A tyrosine on one of the target's helices stood out at this site, its ring lying near an arginine, a glutamate and a short run of strand and loop. The target was an HTH (helix-turn-helix) domain-containing protein from Enterobacteriaceae, and the binder was a nanobody of 126 residues. Every structure and every effect on binding described here was computed, and none was measured.

Target sequence: MAPSSRSRSAERLVDIIIALHRDGNVTRSDLMQKFGITERTVYRDLQALSPIIEHDGKGQYQLLPAYQQNRCTHCPEVNGEAAQE

Starting nanobody: QVQLVESGGGPVEAGGSLRLSCAASGRTRSIFSMAWFRQAPGKEREFLSVLNWLDGSTSIADSVKGRFTMSRDPAKITVYLQMNGLKPEDTAVYYCAAARKFARDESEFRKNIHDWGQGTQVTVSS

Backbone model:
């Protein structure tokens, strides 16, 4: 049984954010294939995420640097240590 | 902090053609759509065309439809305006602009402009 349109949309946006955080990048075609969605739906999803993403102009999207980094002011990013401010 | 540099302007005879370019540098990953505008002396900036970077789709103003075409170079954040059948009333400074929305029309684009280019002069002699 498929969830409602609104519920599926919210779950998909969460899954896209998780993929961005975990894998660093998603592509438009990957999203269409993974979620079985149309180009119109991908447009809407990426538009909804636009405040927190950037892209390479070639269809790859990633989180803005500010949303990728730990908030540790003492920890170099290259160390990868997580910190709470 | 996107820098937009227009080029390809200059003098041209009526009926002629020009191809304008706009090259983006700096924080280009924040460019979700780009557009061309123009401003003739004593007039307000007129929208000409917008390109949505998501799918490469374009929309063009009725006043130049059939004569002007917008396109992009997907290898770099660069857009073009091909202008054919130029008329003296096309004389203006042509501006490139960038926005942080996948805009498909003038209204959505204008609300989200974050940078403008310096402009390139096109002068069409009769």
């Amino acid at each position: 049984m498929a969830p409602s349109s609104r519920s599926r949309s919210a779950e998909r946006l969460v899954d896209i954010i998780i993929a961005l955080h975990r894998d660093g990048n998603v592509t438009r075609s990957d999203l269409m294939q993974k979620f079985g969605i149309t180009e119109r739906t991908v447009y809407r999803d990426l538009q909804a995420l636009s405040p927190i993403i950037e892209h390479d102009g070639k269809g790859q999207y990633q989180l803005l640097p500010a949303y990728q980094q730990n908030r540790c002011t003492h920890c170099p990013e290259v160390n990868g240590e997580a910190a709470q401010e | 902090q996107v820098q937009l540099v227009e080029s390809g302007g200059g003098p041209v005879e009526a009926g002629g053609s020009l191809r304008l370019s706009c090259a983006a540098s700096g924080r280009t990953r924040s460019i979700f759509s780009m557009a061309w505008f123009r401003q003739a002396p004593g007039k307000e900036r007129e929208f000409l065309s917008v390109l949505n970077w998501l799918d490469g789709s374009t929309s063009i103003a009725d006043s130049v439809k059939g004569r002007f075409t917008m396109s992009r170079d997907p290898a770099k954040i660069t857009v073009y305006l091909q202008m054919n059948g130029l008329k003296p009333e096309d004389t203006a400074v042509y501006y490139c602009a960038a926005a942080r929305k996948f805009a498909r029309d003038e209204s959505e684009f204008r609300k989200n402009i974050h940078d403008w280019g310096q402009g390139t002069q096109v002068t069409v002699s009769s």

Numbering ran sequentially along each chain, without an antibody scheme. All substitutions were in the binder.

The first mutant changed leucine 54 to asparagine, which seemed to hurt predicted binding badly. In CDR2, the leucine had rested against the target's Arg28 and Tyr43. The mutant could not be placed reliably, perhaps because a short polar amide was a poor partner for the tyrosine ring and the arginine's aliphatic stem.

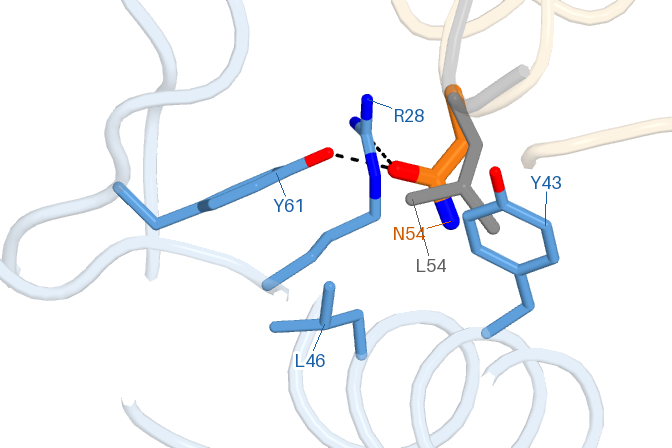
Leucine 54 to asparagine near the target's Arg28, Tyr43, Leu46 and Tyr61, with the old side chain gray, the new one orange and target residues blue. In every panel, a dashed line is a polar contact in that particular model; the text goes by what most predictions agree on, which may be fewer bonds.

With aspartate 55 changed to asparagine and phenylalanine 102 to isoleucine, predicted binding was greatly diminished. The aspartate had sat near the target's like-charged Glu39, while Phe102 in CDR3 had nestled among the target's Tyr43, Leu46, Gln47 and Tyr61. No dependable complex emerged, and the two effects could not be separated.

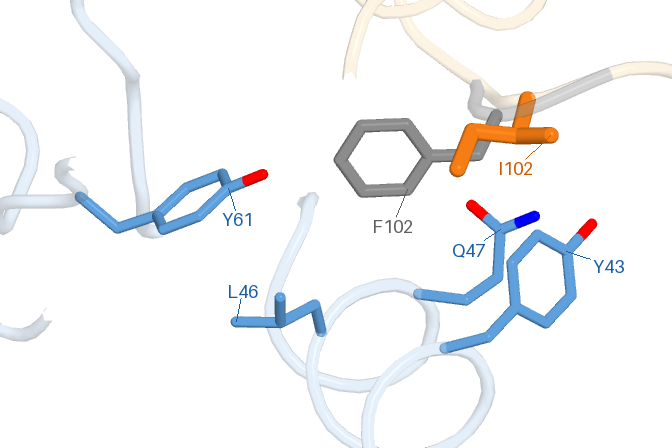
Phenylalanine 102 to isoleucine, overlaid on the earlier pose, with the target's Tyr43, Leu46, Gln47 and Tyr61.

Carrying arginine 104 to valine, the binder was severely impaired in modelled binding relative to the best design so far. This CDR3 arginine had lain against the target's Tyr43. Valine probably lacked the reach, and the positive charge that an aromatic face attracts, though the mutant's position was too uncertain to check this.

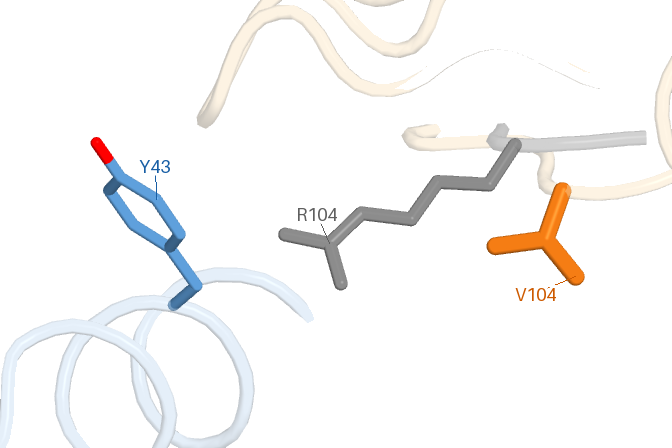
Arginine 104 to valine beside the target's Tyr43.

The arginine 29 to asparagine substitution heavily compromised predicted affinity. From CDR1, Arg29 had stretched along the target's Glu54, His55 and Asp56, forming a salt bridge with Glu54, a backbone-to-backbone hydrogen bond with His55 and a hydrogen bond to Gln62. A short neutral side chain could not supply the salt bridge, which may be why no clear binding mode remained.

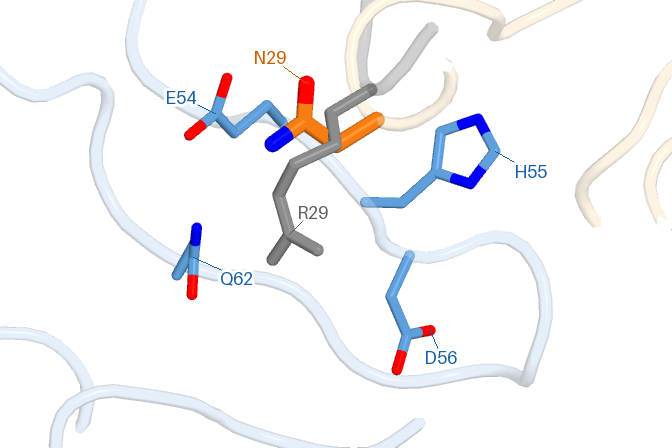
Arginine 29 to asparagine with the target's Glu54, His55, Asp56 and Gln62.

What leucine 54 to alanine and phenylalanine 102 to tryptophan did together was sharply reduce computed binding. Both original residues had touched the target's Tyr43. One became smaller and the other larger, and without a trustworthy structure neither lost contact nor crowding could be singled out.

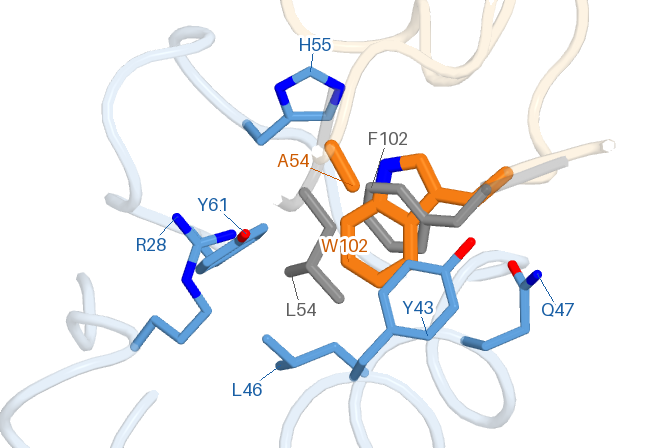
Leucine 54 to alanine and phenylalanine 102 to tryptophan amid the target's Arg28, Tyr43, Leu46 and Tyr61.

Changing phenylalanine 32 to valine seemed to hurt predicted binding. The CDR1 ring had covered the target's Ser50, Ile53, Glu54 and His55, where helix gave way to strand. The mutant's placement was unresolved, but valine was presumably too small to span that surface.

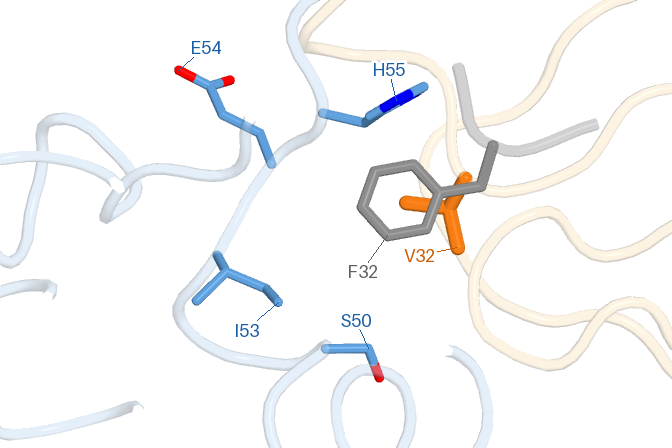
Phenylalanine 32 to valine against the target's Ser50, Ile53, Glu54 and His55.

In the aspartate 55 to serine mutant, modelled binding was greatly diminished, and no reliable complex was found. Removing a negative charge near the target's Glu39 should have eased repulsion, so the contacts did not explain this result.

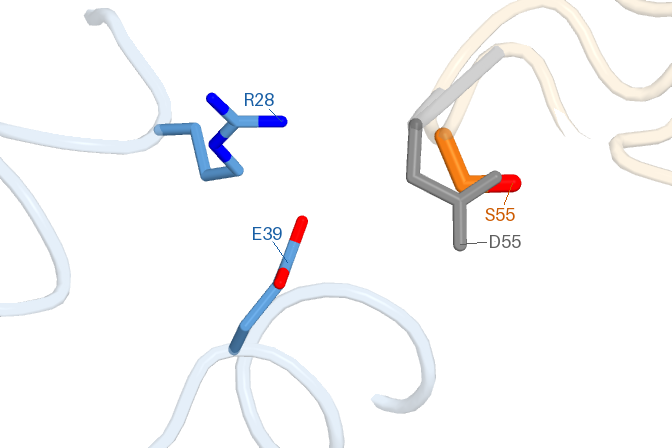
Aspartate 55 to serine near the target's Arg28 and Glu39.

Carrying lysine 101 to leucine, the binder was impaired in predicted binding. The CDR3 lysine had leaned on the target's Gln47. A branched hydrocarbon may have suited this polar spot less well than a long, charged side chain, although the mutant's orientation remained doubtful.

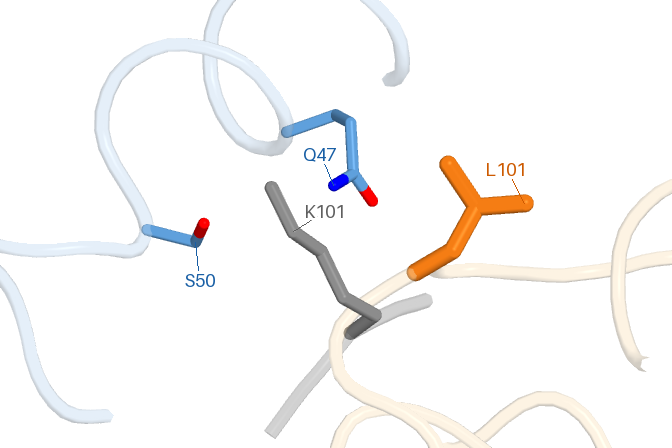
Lysine 101 to leucine beside the target's Gln47 and Ser50.

Combining phenylalanine 32 to leucine with arginine 100 to lysine compromised computed affinity. The pair removed both the ring lying over the target's Ile53 and His55 and the CDR3 arginine that had hydrogen-bonded to the backbone of the target's Ser50 and Ile53. No convincing complex resulted, and either substitution could have been responsible.

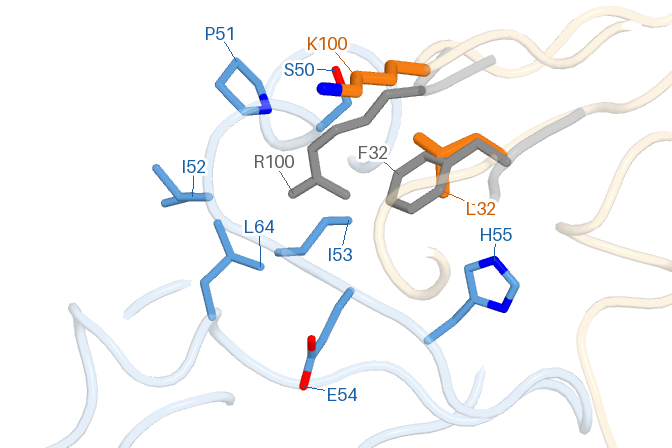
Phenylalanine 32 to leucine and arginine 100 to lysine near the target's Ser50, Ile53, Glu54 and His55.

What threonine 28 to serine did was boost predicted binding, and this mutant became the best design so far. Neither residue at this CDR1 position touched the target consistently. Elsewhere, hydrogen bonds disappeared from the binder's Arg29, Trp53 and Arg100 to the target's Gln62, Gly57 backbone and Ser50 backbone, respectively. The contacts thus offered no reason for the gain.

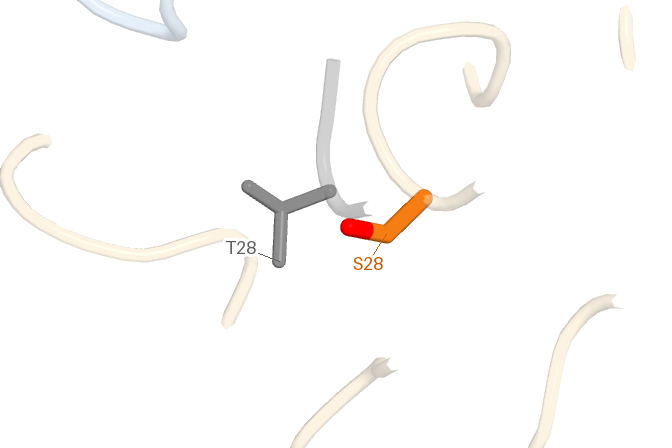
Threonine 28 to serine, with no target residue close enough to draw.

On that background, leucine 54 to methionine seemed to help modelled binding and was carried forward. The leucine had been touching the target's Arg28, Tyr43 and Tyr61. Methionine exchanged Tyr61 for Leu46 and gained a hydrogen bond from its backbone to Arg28. A longer, flexible nonpolar chain plausibly settled better against the helices.

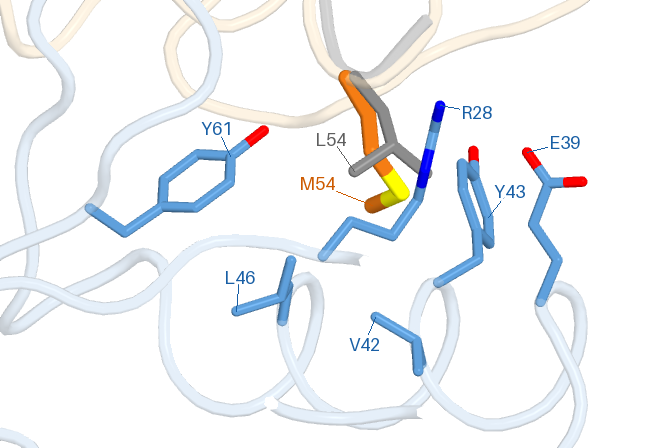
Leucine 54 to methionine among the target's Arg28, Tyr43, Leu46 and Tyr61.

With methionine 54 changed to phenylalanine and lysine 101 to arginine, predicted binding was enhanced, and both substitutions were kept. Phe54 retained the methionine's contacts and also reached the target's Glu39 and Val42. Arg101 lay against the target's Gln47 as lysine had, and the binder's Asp55 no longer sat close to Glu39. The ring's wider coverage was an attractive explanation, but neither substitution was tested alone.

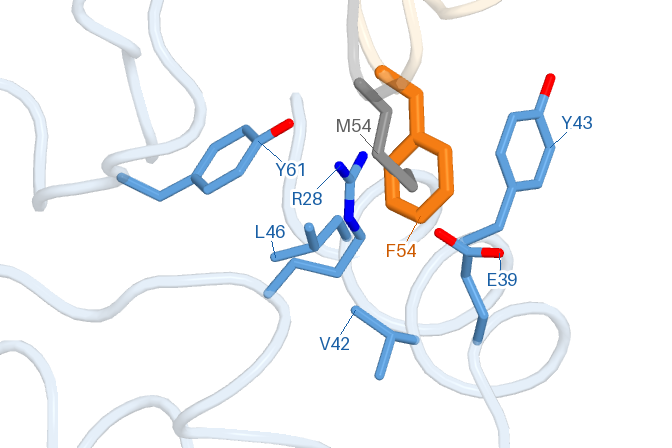
Methionine 54 to phenylalanine among the target's Arg28, Glu39, Val42, Tyr43 and Leu46.

Carrying phenylalanine 32 to glutamine, the binder was impaired in computed binding relative to the best design so far. The ring's close fit along the target's Ser50, Ile53, Glu54 and His55 gave way to glancing contact with Ile53, His55 and Tyr61. A new hydrogen bond from the binder's Arg101 to Ser50 did not compensate. As with valine, the broad aromatic face seemed to be missed.

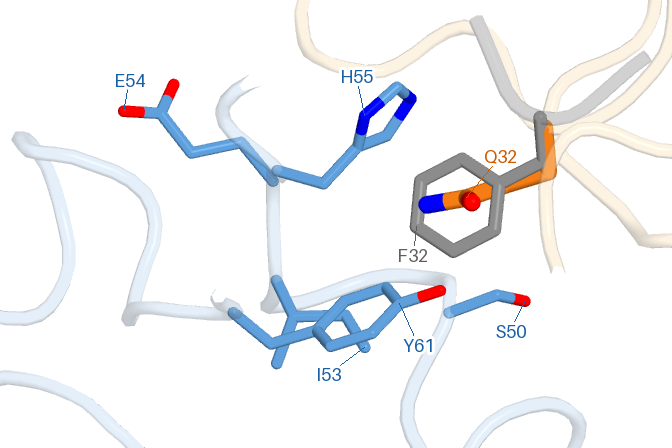
Phenylalanine 32 to glutamine with the target's Ser50, Ile53, Glu54, His55 and Tyr61.

The serine 30 to glycine substitution compromised predicted affinity. Serine had only grazed the target's Glu54, and glycine merely brushed Ile53 and Glu54. However, the binder's neighbouring Arg29 lost its contact and salt bridge with Glu54 and its backbone bond to His55. Glycine may have loosened the CDR1 loop that held the arginine in place.

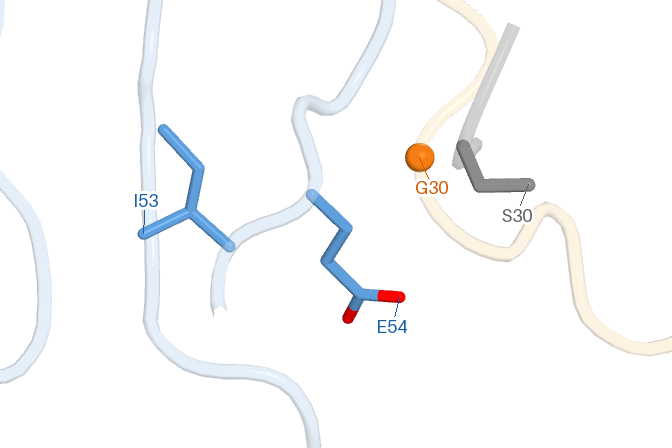
Serine 30 to glycine near the target's Ile53 and Glu54.

What glycine 56 to aspartate did was leave modelled binding about as it was, and it was not kept. This CDR2 position made no lasting contact with the target in either form. A hydrogen bond appeared between the binder's Arg72 and the backbone of the target's Gly57, without evident benefit.

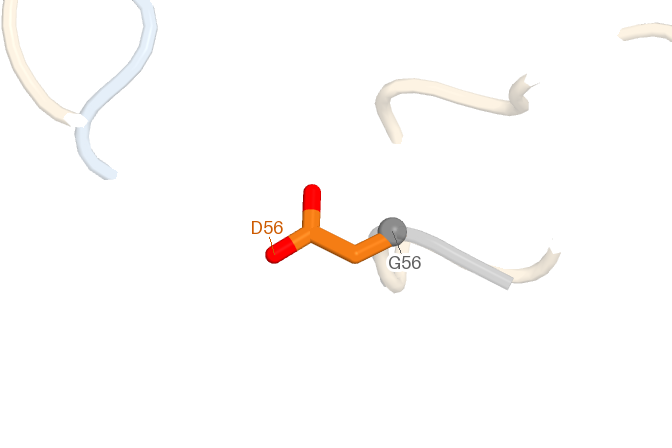
Glycine 56 to aspartate, with no target residue within drawing range.

Changing phenylalanine 102 to glycine seemed to hurt predicted binding severely. The backbone hydrogen bond to the target's Gln47 survived, but the ring's contacts with Tyr43, Leu46, Gln47 and Tyr61 vanished. The binder's Phe32 now touched Tyr61, and its Phe54 left Arg28, Glu39 and Val42 for Gln47 and Tyr61. The other rings appeared to shift toward the vacancy without making up for it.

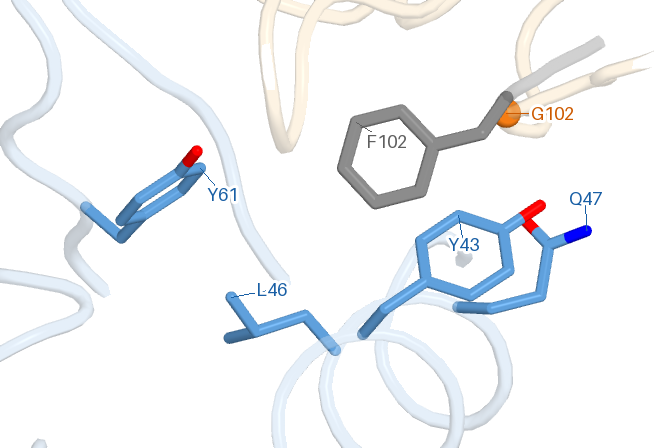
Phenylalanine 102 to glycine amid the target's Tyr43, Leu46, Gln47 and Tyr61.

With arginine 29 changed to serine and phenylalanine 32 to tyrosine, computed binding was greatly diminished. Ser29 still touched the target's Glu54 but lost the salt bridge and the hold on His55 and Asp56. Tyr32 hydrogen-bonded to the backbone of the target's Ser50 and Ile53, while its close packing narrowed to Ser50 and His55. The earlier asparagine mutant made the missing arginine a likely cause, but tyrosine's own effect remained unknown.

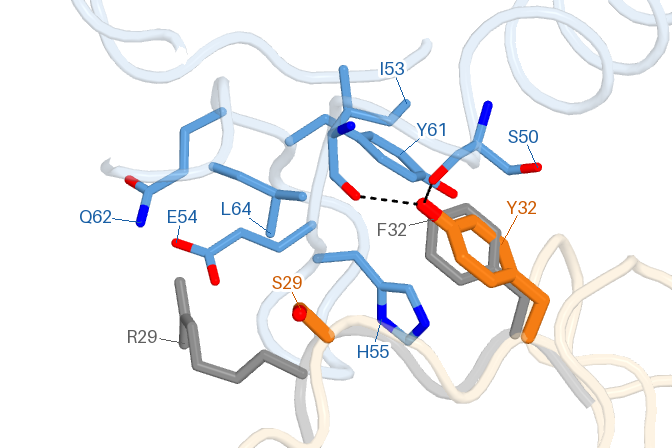
Arginine 29 to serine and phenylalanine 32 to tyrosine with the target's Ser50, Ile53, Glu54 and His55.

The best design overall carried threonine 28 to serine, leucine 54 to phenylalanine and lysine 101 to arginine. It was predicted to bind far better than the starting nanobody, with a confidently modelled interface.

Final nanobody: QVQLVESGGGPVEAGGSLRLSCAASGRSRSIFSMAWFRQAPGKEREFLSVLNWFDGSTSIADSVKGRFTMSRDPAKITVYLQMNGLKPEDTAVYYCAAARRFARDESEFRKNIHDWGQGTQVTVSS

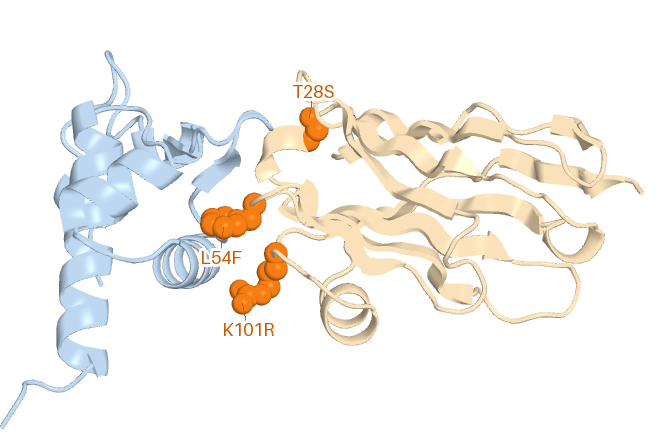
The whole final complex, with the target pale blue, the binder pale orange and side chains that differ from the start as orange spheres.

Against the target's helices, the predictions favored large nonpolar side chains: phenylalanine at binder position 102 among Tyr43, Leu46, Gln47 and Tyr61, and methionine or phenylalanine at 54 between Arg28 and Tyr43. The binder's Arg104 and a hydrogen bond from its Asn52 also engaged Tyr43, while a long basic residue at 101 suited the target's Gln47. Along the target's strand, they favored arginine at binder position 29 to pair with Glu54, phenylalanine at 32 to cover Ile53 and His55, and backbone hydrogen bonds to His55 from the binder's Arg29 and Ile31. They also preferred serine at binder position 28 and aspartate at 55, for reasons the contacts did not reveal. The changes to avoid, on these predictions, were glycine at binder position 30, shortening the arginines at 29 and 104, and putting small or polar side chains in place of the hydrophobic residues at 32, 54 and 102.